# An antibody meets a bacterial carrier domain

A serine sat at the start of one of the target's helices, flanked by an aspartate and a methionine. Around it, acidic and hydrophobic side chains made up the site for an antibody Fv designed against a bacterial carrier domain-containing protein.

Target sequence: MTPDDFTRVIGEALTAVAPEIDPKSIEPGVSFRDQFDLDSMDFLNFVIALHKKLGIDIPEADYPRLYTLDNAVAYLASKAGAPRTADT

Starting antibody: VH: EVQLVESGGGLVQPGGSLRLSCAASGFLVNIFDMNWVRQAPGKGLEWVGEIDGEFGGGTTHYAESVKGRFTISRDDSKNSLYLQMNSLKTEDTAVYYCARFGAFIQLSSGQLYRGVPWGQGTTVTVSS VL: DIVMTQTPLSLSVTPGQPASISCKSSQSLLNRRGRLRLNWVLQKPGQSPQRLIYEASNRDSGVPDRFSGSGSGTDFTLKISRVEAEDVGVYYCMQDLSPLTFGQGTKLEIK

Predicted starting complex, target first:
């Protein structure tokens, strides 16, 4: 997946949670909370939507890496390219 | 398993200070909004204050009865929540609970909507 | 703050009989995602509070079927279809829409 693919999936996950969001209006370096009226429950549903769309497990410790578009793209790219194994 | 354990209560004179602790296990306190609730002897439940999770900027909110006297803080490295109580009054006498409220969603896996059990609380007595 | 008003403040019920507790909020508890931010909490004698119902009508894990919640907007009801001795305690409604507030509590006793 490319960075543009992750951007599209993140926008889809946000609009699934908050249908009023226009994905084209996302400011990439600004927290989703600050630019959209989202609460903690909305954020948790956003994480679940990402998990469902991408099949990626997202530990609670990593949630802060999903607060902005730029960080979320970088995080999801790192998870998709770094498979977990018991012997590494 | 998800658990909350309060500690630090005791007997203190009016005008004194105490610091309460709340240790969490099974979840990360910095991710969720966390609350302090108290119950005076023979009385109902009263909300004391809240600290927002990191998504909400870690902002604190307080009941008017404690504003300016109580401070909520969080230590992510110890997965713990704190209530600093200054200028204590006799009406602050209560059992103090920390809690994660609300109908938070299931994280991954299931469909079961999970509450967090309340701890046993810690007792603060403000008396001369 | 959202004011939560419970009625009655006290109930005395014969075992096996139904009980009903009303909770009214000073404003709608429906959030912008269509979820009702109303909870019911029971505190049994000498115990910590425990949640029974979330989002107005959903039973928490382990809560018996005889407990049911209903309501919309500002008017909410907790019903116990057949009261048992273990149901004794104080019942609180609680909203978590913004900042948390509790009703006054309803003390349930067996007569």
């Amino acid at each position: 997946m490319t960075p543009d693919d992750f951007t599209r999936v993140i926008g889809e996950a946000l609009t699934a949670v908050a249908p009023e969001i226009d994905p084209k209006s996302i400011e990439p370096g600004v927290s989703f909370r600050d630019q959209f009226d989202l609460d903690s429950m909305d954020f948790l549903n956003f994480v679940i939507a990402l998990h469902k769309k991408l099949g990626i497990d997202i530990p609670e410790a990593d949630y802060p890496r999903l607060y902005t578009l730029d960080n979320a793209v970088a995080y999801l790219a790192s998870k998709a390219g770094a498979p977990r194994t018991a012997d590494t | 398993e998800v658990q909350l354990v309060e500690s630090g209560g005791g007997l203190v004179q009016p005008g004194g200070s105490l610091r309460l602790s709340c240790a969490a296990s099974g979840f990360l306190v910095n991710i969720f909004d966390m609350n302090w609730v108290r119950q005076a002897p023979g009385k109902g439940l009263e909300w004391v204050g809240e600290i927002d999770g990191e998504f909400g900027g870690g902002t604190t909110h307080y009941a008017e009865s404690v504003k300016g006297r109580f401070t909520i803080s969080r230590d992510d490295s110890k997965n713990s929540l704190y209530l600093q109580m200054n200028s204590l009054k006799t009406e602050d006498t209560a059992v103090y609970y920390c809690a994660r409220f609300g109908a938070f969603i299931q994280l991954s896996s299931g469909q079961l909507y999970r509450g967090v059990p309340w701890g046993q609380g810690t007792t603060v007595t403000v008396s001369s | 703050d959202i004011v939560m008003t419970q009625t009655p403040l006290s109930l005395s019920v014969t075992p096996g009989q139904p009980a009903s507790i009303s909770c009214k909020s000073s404003q709608s508890l429906l959030n912008r995602r269509g979820r009702l931010r109303l909870n019911w909490v029971l505190q049994k004698p000498g115990q910590s509070p425990q949640r029974l119902i979330y989002e107005a009508s959903n039973r928490d894990s382990g809560v018996p079927d005889r407990f049911s919640g209903s309501g919309s907007g500002t008017d909410f009801t907790l019903k116990i279809s057949r009261v048992e001795a273990e149901d004794v305690g104080v019942y609180y409604c609680m909203q978590d829409l913004s900042p948390l507030t509790f009703g006054q509590g309803t003390k349930l006793e067996i007569k």

All structures and binding effects here were predicted by computer rather than measured in a laboratory. HC and LC mark the antibody's heavy and light chains, each numbered sequentially. Every trial mutated the baseline, the best design up to that point.

## The HC loops and the target's hydrophobic patches

In trial 1, the HC F55L variant was predicted to bind less strongly. HC Phe55, in CDR-H2, had nestled among target Phe32, Arg33, Leu38, Asp39, Phe43 and Tyr67. In a shifted pose, leucine lay against target Ser40, Phe43 and Tyr67, and its backbone hydrogen-bonded to target Arg33. The smaller side chain seemed to fill this pocket less well.

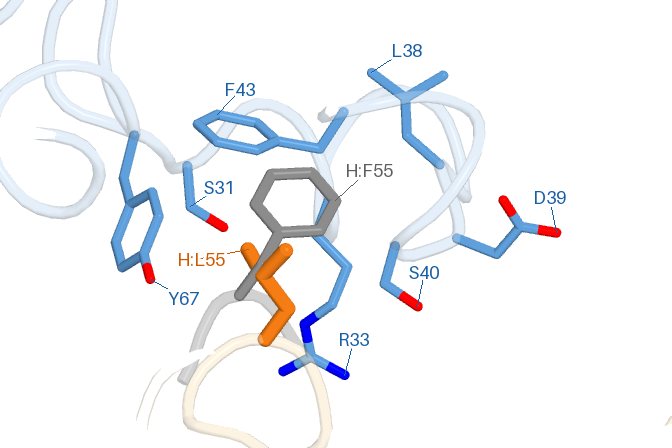
HC F55L near target Arg33, Phe43 and Tyr67, with the old side chain gray, the new one orange and target residues blue. In every panel, a dashed line is a polar contact in that particular model; the text counts only contacts that most of the models share.

Relative to the baseline, HC F55D weakened the predicted association in trial 2. The pose moved, and aspartate formed a salt bridge with target Arg33 but lost target Phe32, Leu38, Asp39 and Phe43. A charge pair apparently could not replace the ring's hydrophobic packing.

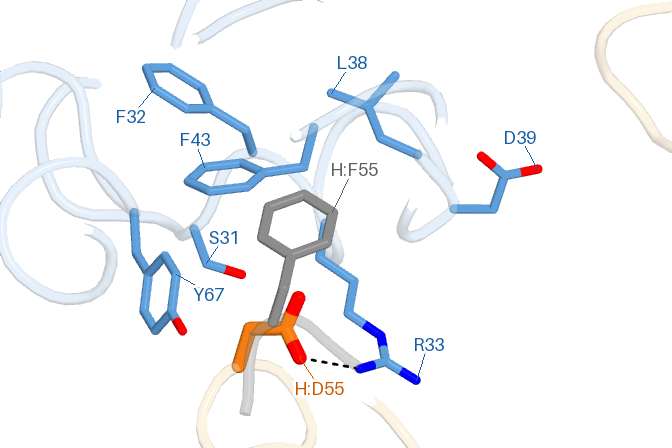
HC F55D with target Phe32, Arg33, Phe43 and Tyr67.

In trial 3, the model said HC F27K weakened the interface. HC Phe27, in CDR-H1, had only grazed target Glu60, and lysine made no lasting contact. Next door, HC Leu28 lost its backbone hydrogen bond to target Glu60 and its contact with target Ala61, suggesting that the ring helped position the loop.

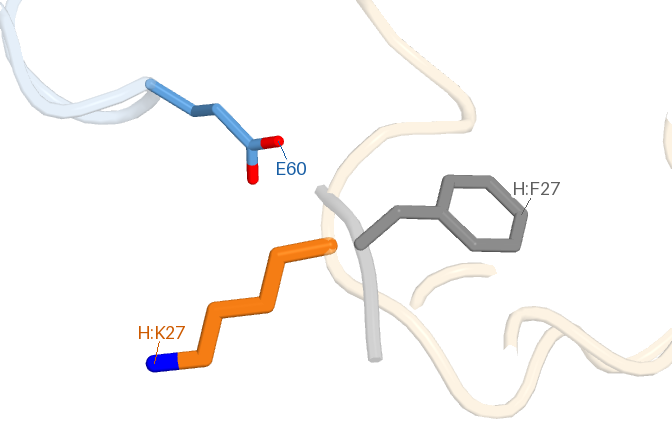
HC F27K near target Glu60.

For HC F32K, in trial 4, computed binding was far worse. HC Phe32, also in CDR-H1, had rested against target Leu44 and Glu60. Lysine might have seemed a good partner for the glutamate, but no reliable pose emerged. Replacing a ring with a charge beside the leucine may have been too costly.

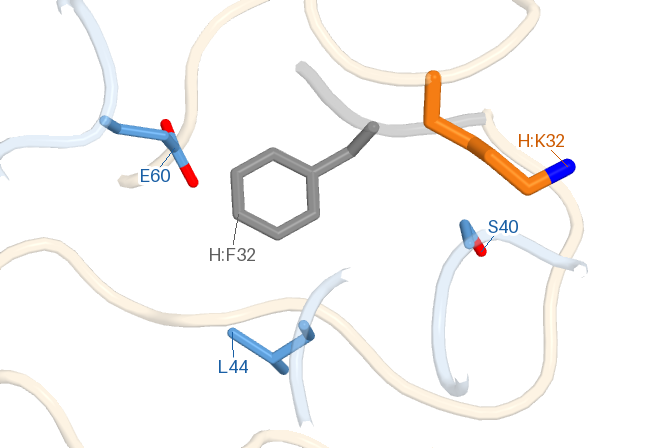
HC F32K with target Ser40, Leu44 and Glu60.

In trial 5, HC F55Q made the modelled antibody less sticky toward the target. The pose shifted, and glutamine kept target Arg33, Phe43 and Tyr67 but lost the rest of the pocket. A neutral polar side chain, too, appeared a poor substitute for the ring.

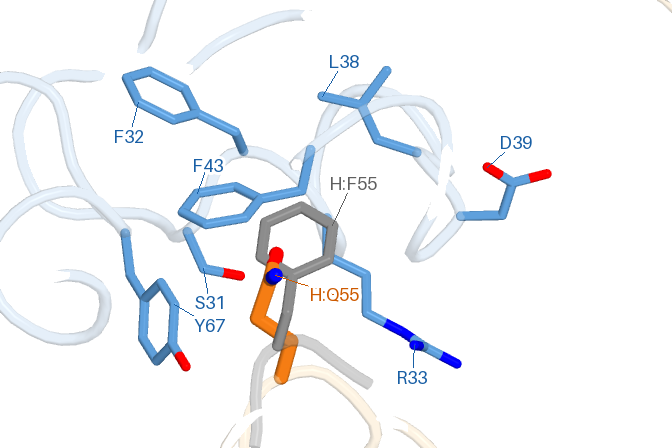
HC F55Q with target Arg33, Leu38, Phe43 and Tyr67.

## Around the target's Ser40 and its neighboring loops

The HC D33N variant of trial 6 was predicted to bind about as strongly as the baseline, and was not kept. HC Asp33, in CDR-H1, had hydrogen-bonded to target Ser40, whereas asparagine found no consistent partner. Either that bond mattered little or a new contact between HC Leu107 and target Val47 offset its loss.

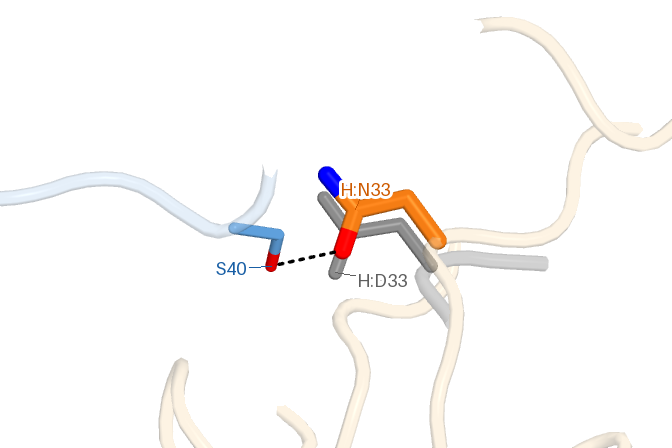
HC D33N beside target Ser40.

In trial 7, LC R33F weakened the predicted association. LC Arg33, in CDR-L1, had formed salt bridges with target Glu20 and Asp42 and a hydrogen bond to the backbone of target Val17. Phenylalanine, in an altered pose, leaned on target Ala18, Leu38 and Asp42. It supplied none of those polar bonds, likely a drawback on this acidic patch.

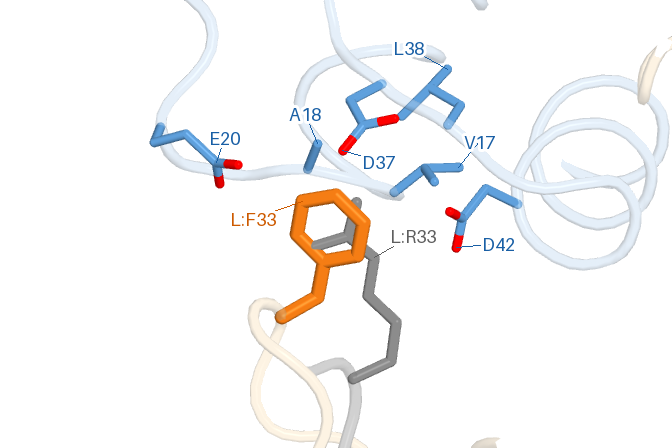
LC R33F with target Ala18, Glu20, Leu38 and Asp42.

According to the model, HC F55R greatly weakened the interface in trial 8. The complex was too uncertain for its contacts to be read. Plausibly, a long, positive side chain suited neither the hydrophobic pocket nor target Arg33. The starting design remained the baseline.

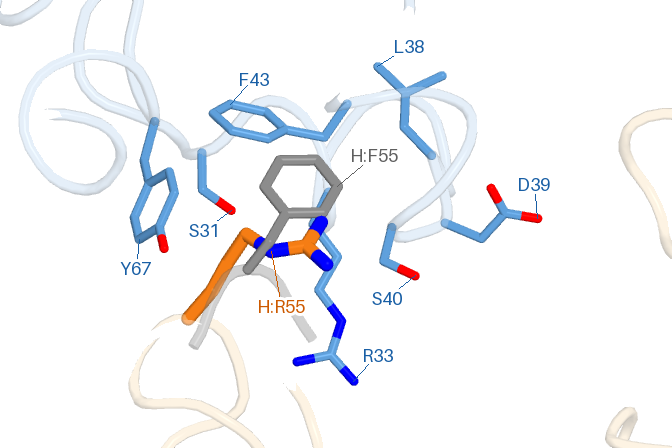
HC F55R with target Arg33, Leu38, Phe43 and Tyr67.

## Along the target's helices and back to its Arg33

For HC L107E, in trial 9, computed binding was better, and the variant became the baseline. In CDR-H3, leucine had brushed target Ile48, while glutamate brushed target His51. Elsewhere, LC Arg33 gained a hydrogen bond to the backbone of target Asp37. A polar residue may have suited this peripheral position, but such faint contacts did not explain the gain.

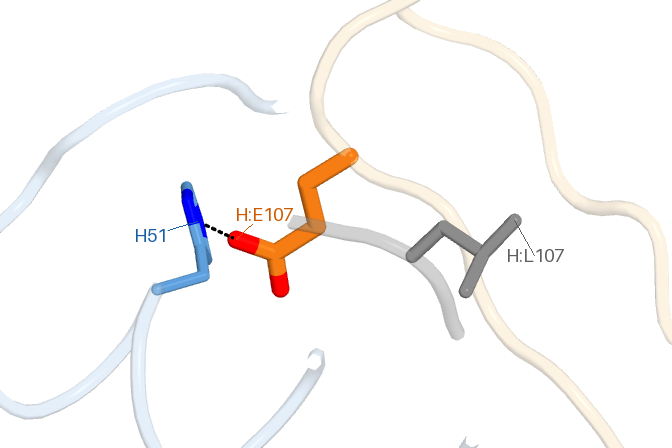
HC L107E near target His51, with the old binder laid onto the new pose.

In trial 10, HC L28S left the antibody far less sticky in the prediction. HC Leu28 had nestled against target Glu60 and Ala61, with a backbone hydrogen bond to the glutamate. Serine hardly reached target Glu60, and the pose moved. The leucine's bulk probably helped hold its backbone in bonding position.

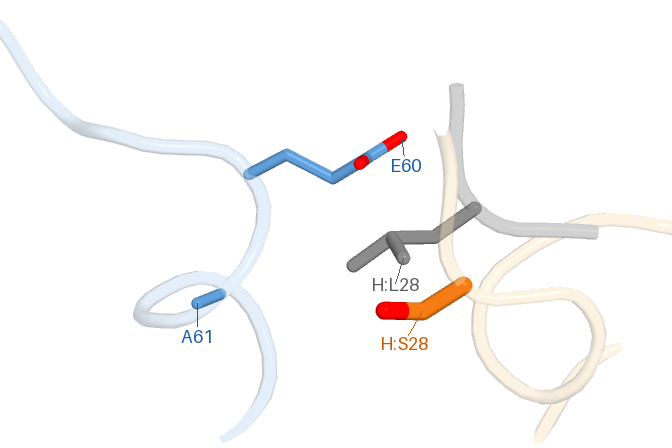
HC L28S beside target Glu60 and Ala61.

The HC G56L variant of trial 11 was predicted to bind more strongly, and the mutation joined HC L107E in the baseline. This CDR-H2 glycine had offered only a backbone hydrogen bond to target Arg33. Leucine instead lay against target Arg33 and Asp39, while HC Phe55 let go of that aspartate. The added side chain presumably covered surface that glycine could not.

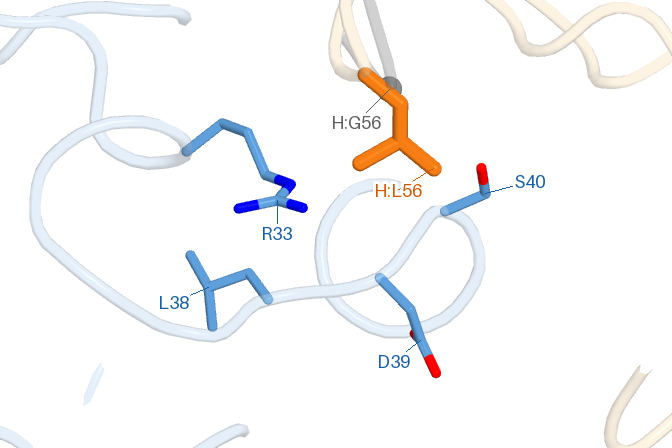
HC G56L with target Arg33, Leu38, Asp39 and Ser40.

## The target's acidic patches and Ser40

Relative to that baseline, LC R33K sharply weakened the predicted association in trial 12. Lysine kept the salt bridges to target Glu20 and Asp42, but lost contact with target Ala18 and the hydrogen bonds to the backbones of target Val17 and Asp37. Charge alone seemed insufficient: arginine's flat guanidinium group can donate hydrogen bonds across a wider span.

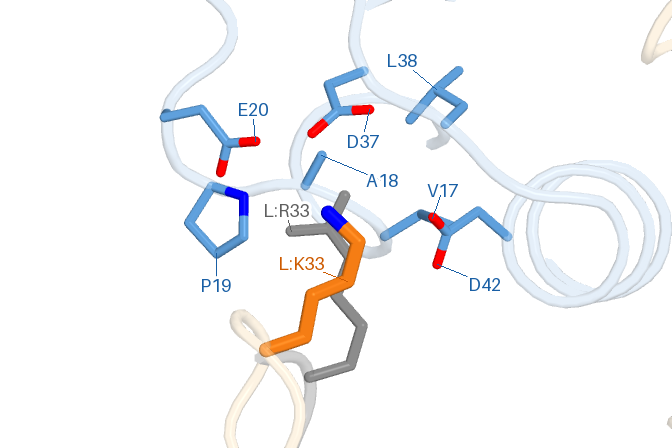
LC R33K with target Val17, Glu20, Asp37 and Asp42.

In trial 13, the model said HC F32I greatly weakened the interface. Isoleucine kept target Leu44 but exchanged target Glu60 for Ser40. A new salt bridge from HC Arg100 to target Glu60 did not rescue it. The position appeared to need an aromatic ring's shape and reach as well as hydrophobicity.

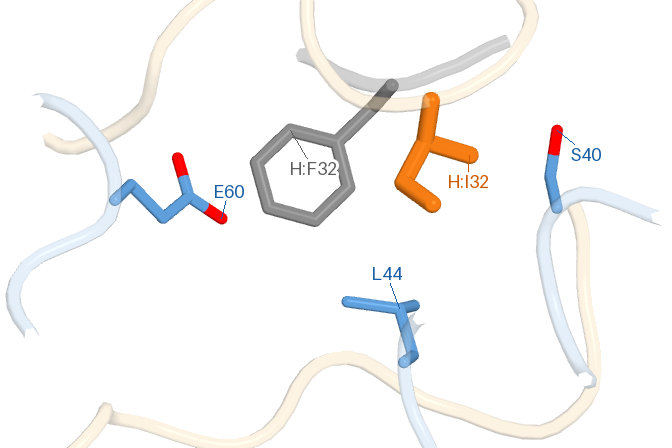
HC F32I with target Ser40, Leu44 and Glu60.

For HC F32Y, in trial 14, computed binding improved, and the mutation was carried forward. Tyrosine preserved the ring's contacts with target Leu44 and Glu60 and added a hydrogen bond to the glutamate. Its hydroxyl likely explained the gain, supplying a polar partner without sacrificing packing.

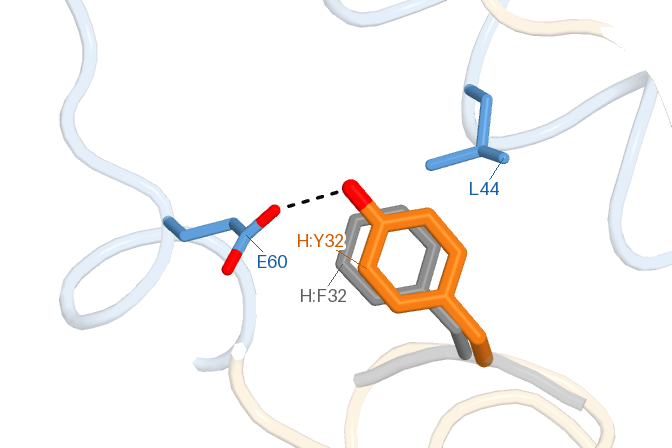
HC F32Y beside target Leu44 and Glu60.

In trial 15, HC F27I made the modelled antibody less sticky. Both side chains merely skimmed target Glu60, so direct contacts offered no explanation. Farther away, HC Phe55 lost a backbone hydrogen bond to target Tyr67, and HC Phe104 lost target Leu44 and Ile48, although other CDR-H3 residues gained contacts. As with lysine here, the cost may have come through loop positioning.

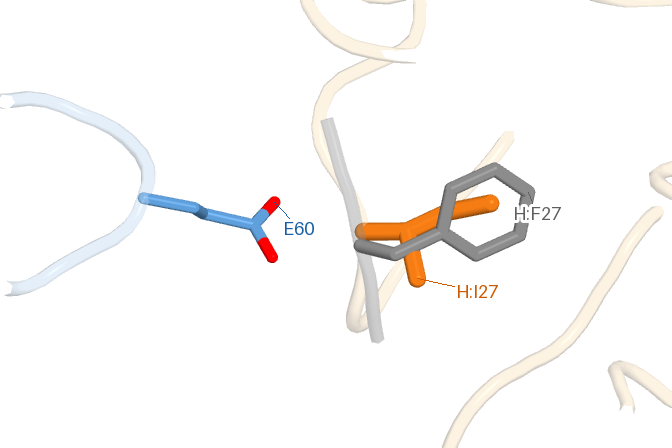
HC F27I near target Glu60.

The HC G53S variant of trial 16 was predicted to bind more strongly and became the baseline. This CDR-H2 glycine had made no stable contact, whereas serine hydrogen-bonded to target Ser40. HC Glu54 also gained a hydrogen bond to target Tyr67. Together these bonds apparently outweighed the lost packing between HC Leu56 and target Arg33.

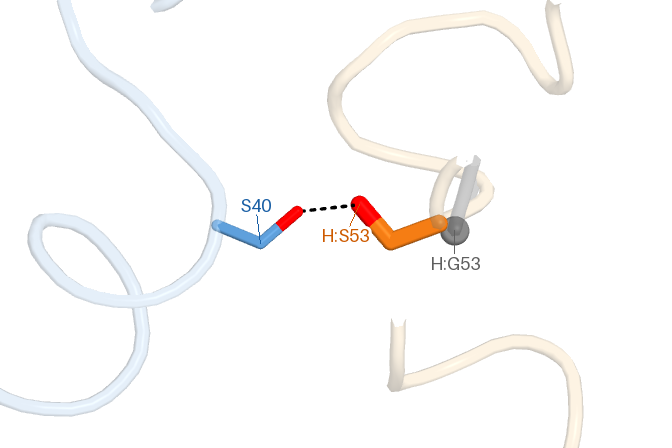
HC G53S beside target Ser40.

## The whole interface

The best design carried HC F32Y/G53S/G56L/L107E with an unchanged LC. It was predicted to bind far better than the start, with a confidently modelled interface.

Final antibody: VH: EVQLVESGGGLVQPGGSLRLSCAASGFLVNIYDMNWVRQAPGKGLEWVGEIDSEFLGGTTHYAESVKGRFTISRDDSKNSLYLQMNSLKTEDTAVYYCARFGAFIQESSGQLYRGVPWGQGTTVTVSS VL: DIVMTQTPLSLSVTPGQPASISCKSSQSLLNRRGRLRLNWVLQKPGQSPQRLIYEASNRDSGVPDRFSGSGSGTDFTLKISRVEAEDVGVYYCMQDLSPLTFGQGTKLEIK

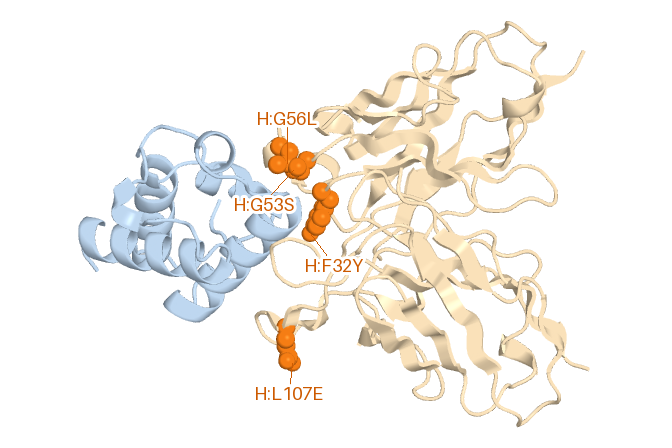
The final complex, with the target pale blue, the antibody pale orange and the side chains that differ from the start as orange spheres.

On this target, the predictions favored two aromatic anchors: HC Phe55 in the pocket around target Phe43 and Tyr67, and HC Tyr32 against target Leu44 with a hydrogen bond to target Glu60. They also favored HC Leu28 beside target Glu60 and Ala61, and specifically arginine at LC 33, facing target Glu20 and Asp42. Around these, they preferred serine at HC 53 to meet target Ser40, leucine at HC 56 against target Asp39, and glutamate at the peripheral HC 107.

The predictions argued against replacing the anchoring rings with aliphatic or charged side chains, putting glutamine at HC 55, shrinking HC Leu28 to serine, or treating lysine as equivalent to LC Arg33. They also favored leaving HC Phe27 in place, even though it scarcely met the target.